# Nanobody variants against Leukemia-associated protein 7

The target was Leukemia-associated protein 7 from Otophysi.

Target sequence: MGRCFLSHQIDALNILHELQTHKKTRSCDGDGAGQSGVAPVRRCESRRLKTIAERARESCVTRLIDILTRLISVEEDLIKCASQHERSLLRRKDSMDLKNICLRMALGEDASCSDRDLRELRDCLQLIVRNLLASVQDENSLPSTMTRHKLREISNSFPDI

Starting nanobody, numbered sequentially along the chain: QVQLQESGGGLVQPGGSLRLSCAASGFTSRRDIDSWVRQAPGEGREWVSSINSDGSETYYADSVKGRFTIARDNVKNTLYLLMDSLKSDDTAVYYCARLNLRRFSASWGQGTQVTVSS

Folding the sequences together gives this model.
Amino acid sequence: MGRCFLSHQIDALNILHELQTHKKTRSCDGDGAGQSGVAPVRRCESRRLKTIAERARESCVTRLIDILTRLISVEEDLIKCASQHERSLLRRKDSMDLKNICLRMALGEDASCSDRDLRELRDCLQLIVRNLLASVQDENSLPSTMTRHKLREISNSFPDI
Amino acid sequence: QVQLQESGGGLVQPGGSLRLSCAASGFTSRRDIDSWVRQAPGEGREWVSSINSDGSETYYADSVKGRFTIARDNVKNTLYLLMDSLKSDDTAVYYCARLNLRRFSASWGQGTQVTVSS
């Protein structure tokens, strides 16, 4: 299967779900929670009205998660058809960069991701899509045509940040 | 549940070095990501570095790249952060964390204080 070749992308997706899930489901613990064995104290977002900017950033995270999910699906299809050389050359650097950004977002500042973080995540995903489009552009098979179409749809779905 | 305990913090002069340790109890999963995170007074959390379970991949924040080294000893179940060329901006409480990507869960240590001042 393609899972070991996509481990960084799958890890990135899981990290982003972790960030999003804890914001949605965690009840407010309030200030003054104990220090022992818990994450550094955070502002409770679920019990306060969120700003317009905070809601926009949450919506942006949801959209980028959807894009990464669709991208992983396309990459799984590509692994079935692409040469090992093409897969190896394309993924290593971009996928490490993607995971690095996601780790910073999940383990850094408050759960309200900064606009800079979101722009970096978007730009990284755009670069991955652009590189994949280049790698499949010269194939003449029907699966390659469908893959190019899906990648172009993803490329057109990126949010302005 | 995994328990994490940091040690090795202290007072050091600018340009100095320090080694932090994080002792873990419990088994390491292949999908665990071990990390150092720091928090200066009045600041938000800042991710510092991460390492995968077999140590083959390391990740660094730009602010520490080239100065800090993350390492692990899987026999002792211990995570390390080797800090060189320390600056006053590195003053913070340093926490270790273990993030399990299968369970979407994190365990955190209690933190160790690092102070860089003359």

All structures and changes in binding described here were predicted by computation, and none was measured.

## L101T and S105N

The first mutant changed the binder's CDR3, where Leu101 rested against target Asp11 and Ile15, and Ser105 grazed target Glu18. The pair was predicted to diminish binding, so the starting design remained the parent sequence. Asn105 made a backbone hydrogen bond to Glu18, but Thr101 only brushed target Asp11 and Asn14. A shorter, more polar side chain probably covered this helix less well, though the edits were not tested separately.

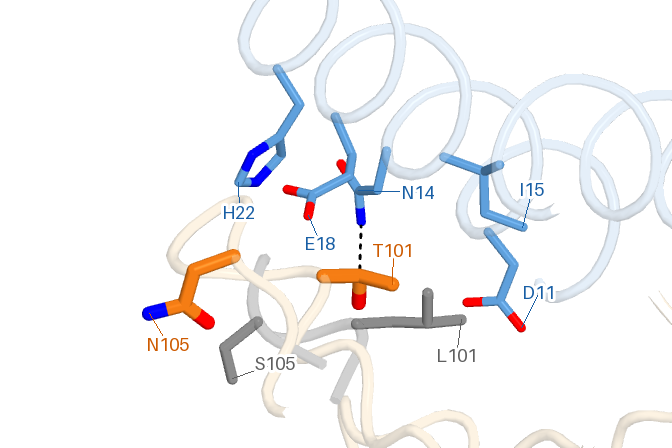
L101T and S105N near target Asp11, Asn14, Ile15 and Glu18, with old side chains gray, new ones orange and target residues blue. In every panel, a dashed line is a polar contact in that particular model; the text follows the consensus of the predictions, so the two can differ.

## R31G and S35T

In the binder's CDR1, Arg31 had no lasting contact, and Ser35 lightly touched target Leu107. Predicted binding was greatly diminished, and both edits were dropped. The mutant could not be placed reliably on the target. Threonine's extra methyl may have crowded position 35, or glycine may have loosened the loop.

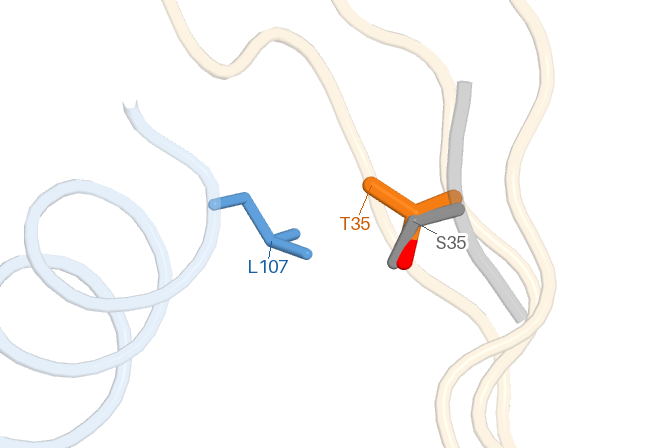
S35T beside target Leu107.

## T28L and A106K

Neither Thr28 in the binder's CDR1 nor Ala106 in its CDR3 made steady contact with the target. Together these edits were predicted to boost binding, and the mutant became the parent sequence.

Leu28 still had no steady partner, while Lys106 hydrogen-bonded to the backbone of the target's own Ala106. The binder shifted, bringing its Phe104 against target Ile15 and giving up some framework contacts with target Val38 and Pro40. Lysine's reach offered a plausible explanation, although a contribution from Leu28 could not be excluded.

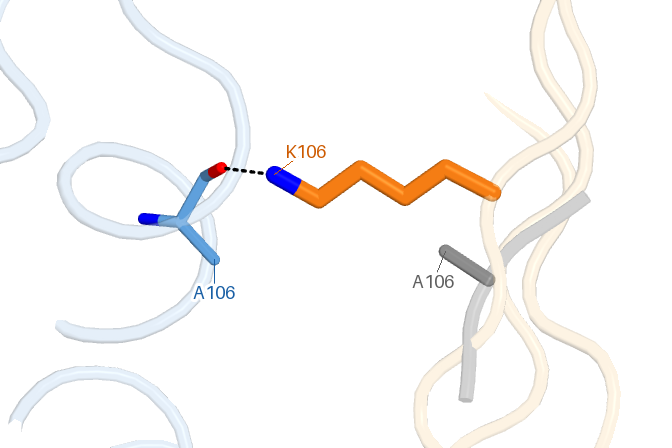
The binder's A106K beside target Ala106.

## N52D and E57S

In CDR2, binder Asn52 had no regular partner, whereas Glu57 lay against target His8 and hydrogen-bonded to it. Binding was predicted to stay about the same, and the parent sequence was kept. Asp52 formed a salt bridge with target Lys99, and Ser57 hydrogen-bonded to target Arg92. Binder Tyr59 gained a hydrogen bond to His8 but left target Met96. Moving the negative charge within the loop may simply have exchanged comparable interactions.

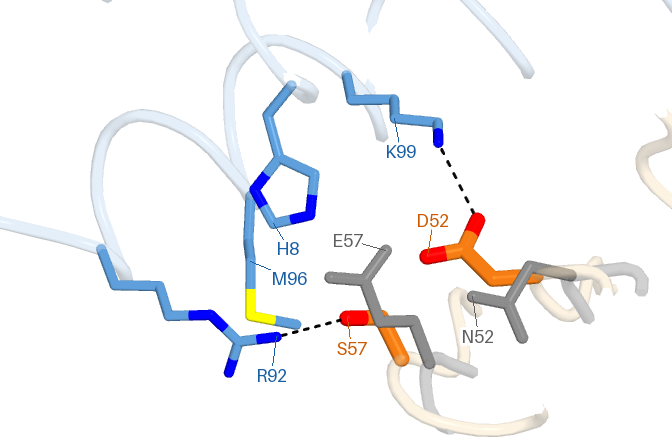
N52D and E57S with target His8, Arg92, Met96 and Lys99.

## R31S and F104L

In the parent sequence, CDR1 Arg31 now formed a salt bridge with target Asp11, and CDR3 Phe104 sat against target Ile15 and Glu18. The prediction was a boost in binding, and both edits were carried forward.

Ser31 made no steady contact, and Leu104 settled against target His17 and Glu18. The binder moved again, so that its Ile33 and Ser50 met target Leu103 and its Glu57 paired with target Lys99. The smaller side chains may have allowed a better overall seating that outweighed the lost salt bridge.

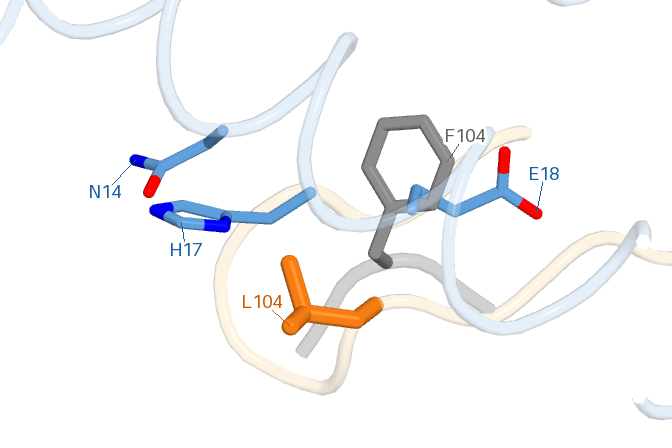
F104L near target Asn14, His17 and Glu18, with the old binder laid onto the new pose.

## E57H

Binder Glu57 was now engaging both His8 and Lys99 of the target. Histidine here was predicted to diminish binding and was not kept. Its ring lay against target His8 and Met96, and binder Tyr59 hydrogen-bonded to Lys99. Those gains apparently did not repay the loss of the carboxylate's hydrogen bond and salt bridge.

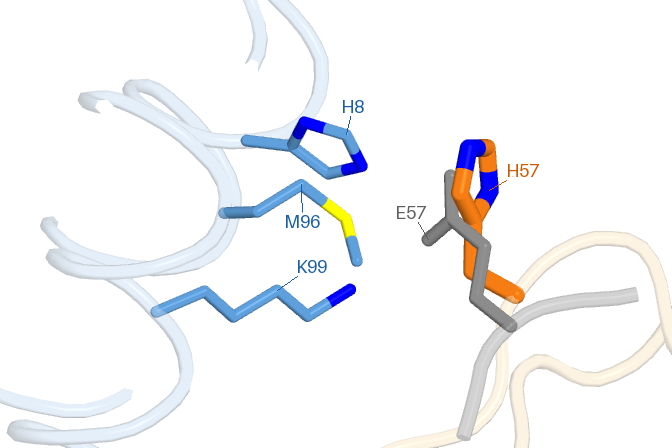
E57H with target His8, Met96 and Lys99.

## S35L

The binder's Ser35 made only glancing contact with target Leu107. Replacing it with leucine was predicted to diminish binding sharply, leaving the parent sequence unchanged. No reliable bound arrangement emerged. Although a leucine might seem a good partner for Leu107, there was probably too little room for it.

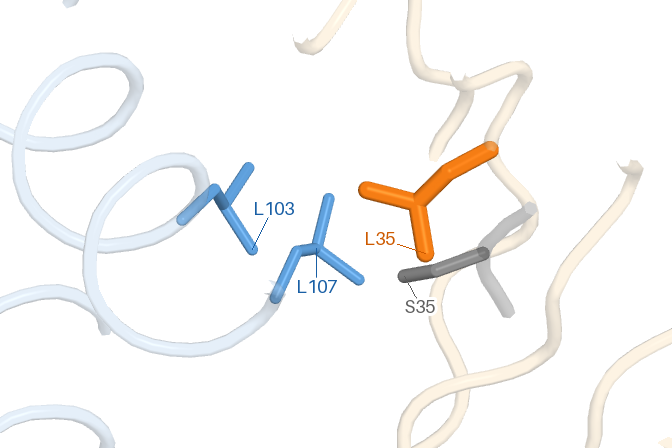
S35L near target Leu103 and Leu107.

## S35Y and E57W

This mutant put aromatic rings in place of binder Ser35, beside target Leu107, and Glu57, the partner of target His8 and Lys99. It was predicted to diminish binding greatly and was set aside. There was no trustworthy complex to inspect, but crowding at position 35 and loss of charge at 57 could both have contributed.

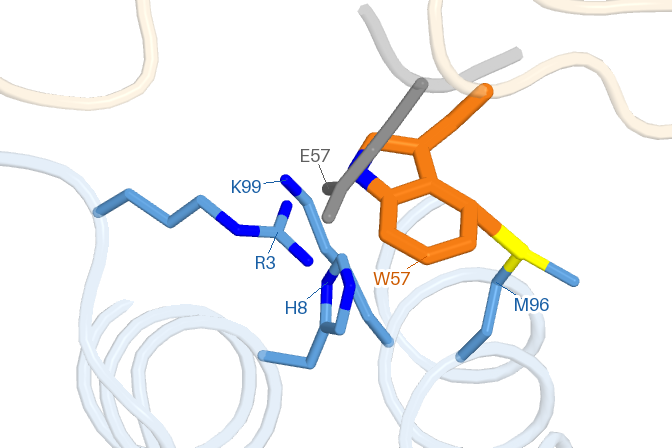
E57W with target Arg3, His8, Met96 and Lys99.

## S50K

Ser50, in the binder's CDR2, sat against target Leu103. With lysine there, predicted binding was severely diminished, so serine stayed. The binder found no well-defined position on the target. A long, charged side chain was probably hard to bury against this hydrophobic part of the helix.

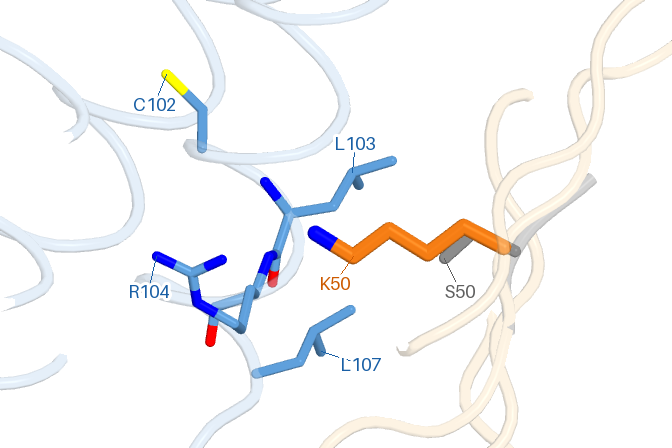
S50K laid onto the earlier design's pose, near target Cys102, Leu103, Arg104 and Leu107.

## E57N and L101F

Binder Glu57 linked target His8 and Lys99, while Leu101 fitted against target Asp11, Asn14 and Ile15. The combination was predicted to diminish binding markedly, and neither edit was retained. The modelled complex was too uncertain to show why. Asparagine removed a charge, and a rigid phenyl ring may have fitted the helix less well than leucine.

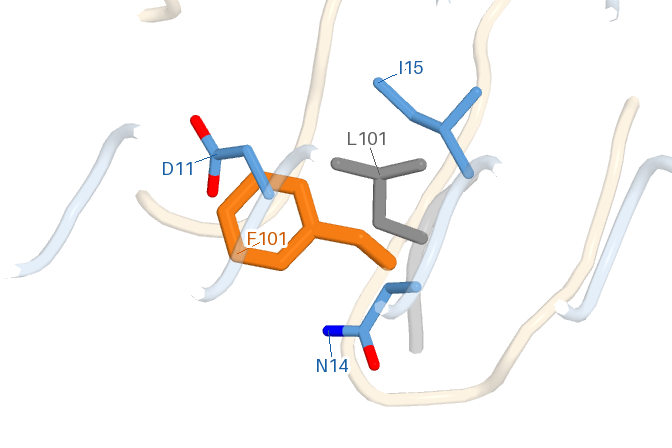
L101F with target Asp11, Asn14 and Ile15.

## E57W and Y59D

Alongside Glu57 and its target partners His8 and Lys99, the binder's CDR2 Tyr59 lay across target Met96, Lys99, Asn100 and Leu103. Changing both was predicted to diminish binding steeply, and the parent sequence stood. No dependable placement was found. Aspartate preserved the loop's net charge, but presumably could replace neither tyrosine's broad surface nor the interactions of Glu57.

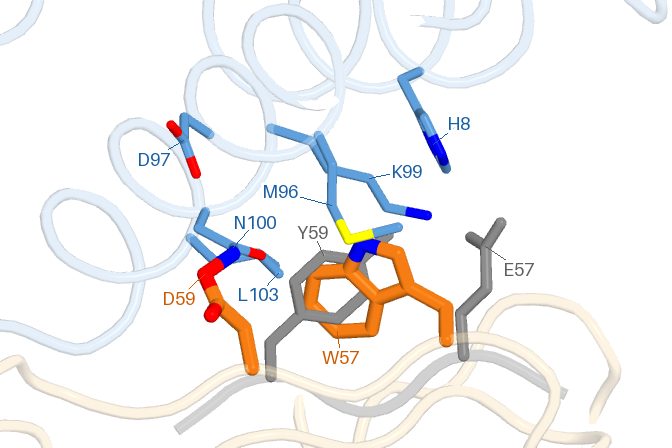
E57W and Y59D with target His8, Met96, Lys99, Asn100 and Leu103.

## R30S and E57L

Arg30 in the binder's CDR1 had no steady contact, while Glu57 held target His8 and Lys99. These edits were predicted to diminish binding greatly and were discarded.

Ser30 remained unengaged, and Leu57 touched His8 without glutamate's polar bonds. Binder Tyr59 picked up hydrogen bonds to His8 and Lys99, but binder Ile33 and Ser50 left target Leu103, and Tyr60 lost its backbone hydrogen bond to target Asn100. Losing the carboxylate may have unsettled the neighbouring interface, though R30S could have shared responsibility.

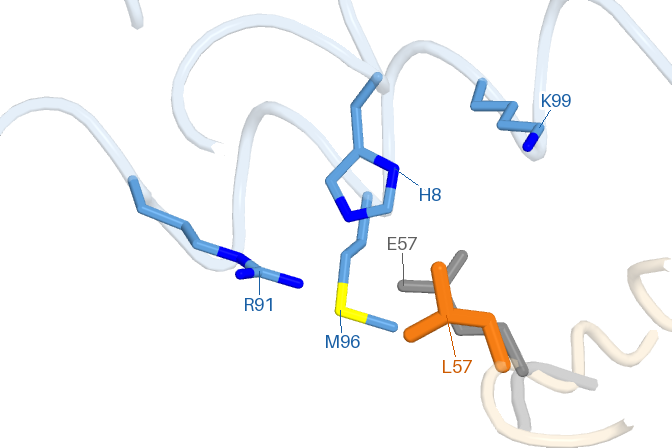
E57L with target His8, Arg91, Met96 and Lys99.

## L104M

Leu104 in the binder's CDR3 rested on target His17 and Glu18. This single edit was predicted to boost binding and entered the parent sequence.

Met104 lay along target Asn14, Ile15 and Glu18, and binder Leu101 gained a backbone hydrogen bond to Asn14. Binder Glu57 moved against target Arg92 and Met96, switching its salt bridge from Lys99 to Arg92, while binder Ser50 and Leu99 eased away from target Leu103 and Glu18, respectively. Flexible, unbranched methionine probably followed the helix surface better than leucine.

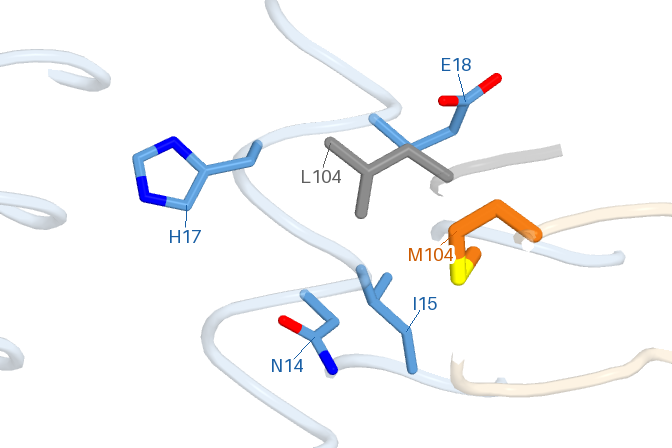
L104M with target Asn14, Ile15, His17 and Glu18.

## I33V and S50W

The binder's CDR1 Ile33 pressed against target Leu103, and its Ser50 just reached Leu103 and Leu107. Predicted binding was strongly diminished, so neither edit was adopted.

Val33 kept the Leu103 contact, and Trp50 met target Lys99 and Leu103 and hydrogen-bonded to Asn100. However, the binder shifted, breaking the backbone hydrogen bond between its Arg45 and target Glu109, and its Glu57 returned from Arg92 to Lys99. The bulky indole probably gained local contacts at the expense of the wider fit.

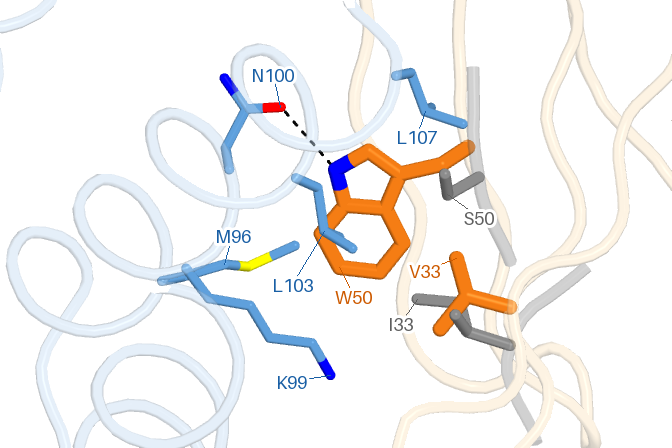
I33V and S50W near target Lys99, Asn100, Leu103 and Leu107.

## E57T

Binder Glu57 now hydrogen-bonded to target His8, formed a salt bridge with Arg92 and leaned on Met96. Threonine was predicted to diminish binding by a wide margin, and glutamate was kept. Thr57 only skimmed His8 and Met96. Although binder Tyr59 gained a hydrogen bond to target Lys99, Leu101 lost its bond to target Asn14 and Met104 left target Ile15. A short, neutral side chain, with no compensating acid nearby, apparently could not hold this arrangement.

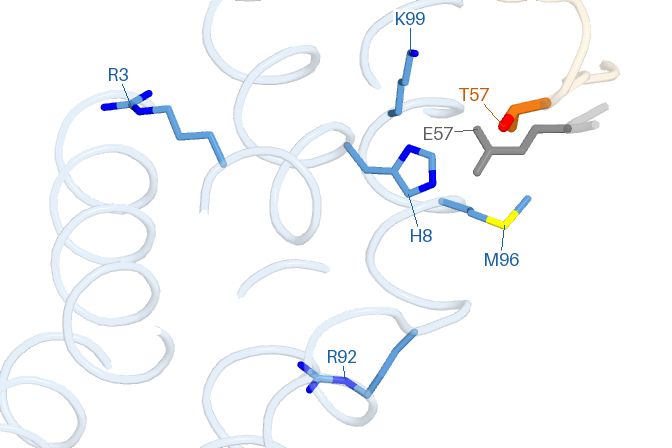
E57T with target His8, Arg92, Met96 and Lys99.

## The final design and the target's preferences

The best design carried T28L, R31S, F104M and A106K, which together were predicted to boost binding greatly over the start, with a confidently modelled interface.

Final sequence: QVQLQESGGGLVQPGGSLRLSCAASGFLSRSDIDSWVRQAPGEGREWVSSINSDGSETYYADSVKGRFTIARDNVKNTLYLLMDSLKSDDTAVYYCARLNLRRMSKSWGQGTQVTVSS

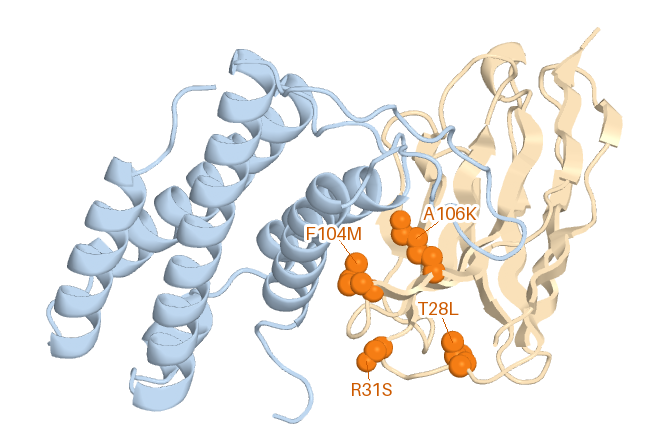
The whole final complex, with the target pale blue, the binder pale orange and side chains that differ from the start as orange spheres.

The predictions favored hydrophobic cover for the target helix running through Met96, Leu103 and Leu107, supplied by binder Ile33, Trp47, Tyr59 and Trp108. Framework Arg45 and Tyr95 met the target loop at Pro40, and Arg45 also bonded to the backbone of target Gly108 and Glu109, though no framework position was edited.

Against target Asp11 to Glu18, the preferred binder residues were leucine at 101 and flexible methionine at 104. Binder Lys106, introduced only together with Leu28, supplied a long hydrogen-bond donor. At binder position 57, glutamate suited target His8 and the nearby basic residues, and its replacement was tolerated only in the mutant that also placed an acid at 52.

The predictions argued against enlarging binder Ser35 or Ser50, or leaving this stretch of CDR2 without an acidic side chain. Replacing binder Tyr59 or Leu101 was also disfavored, although that evidence came only from paired edits.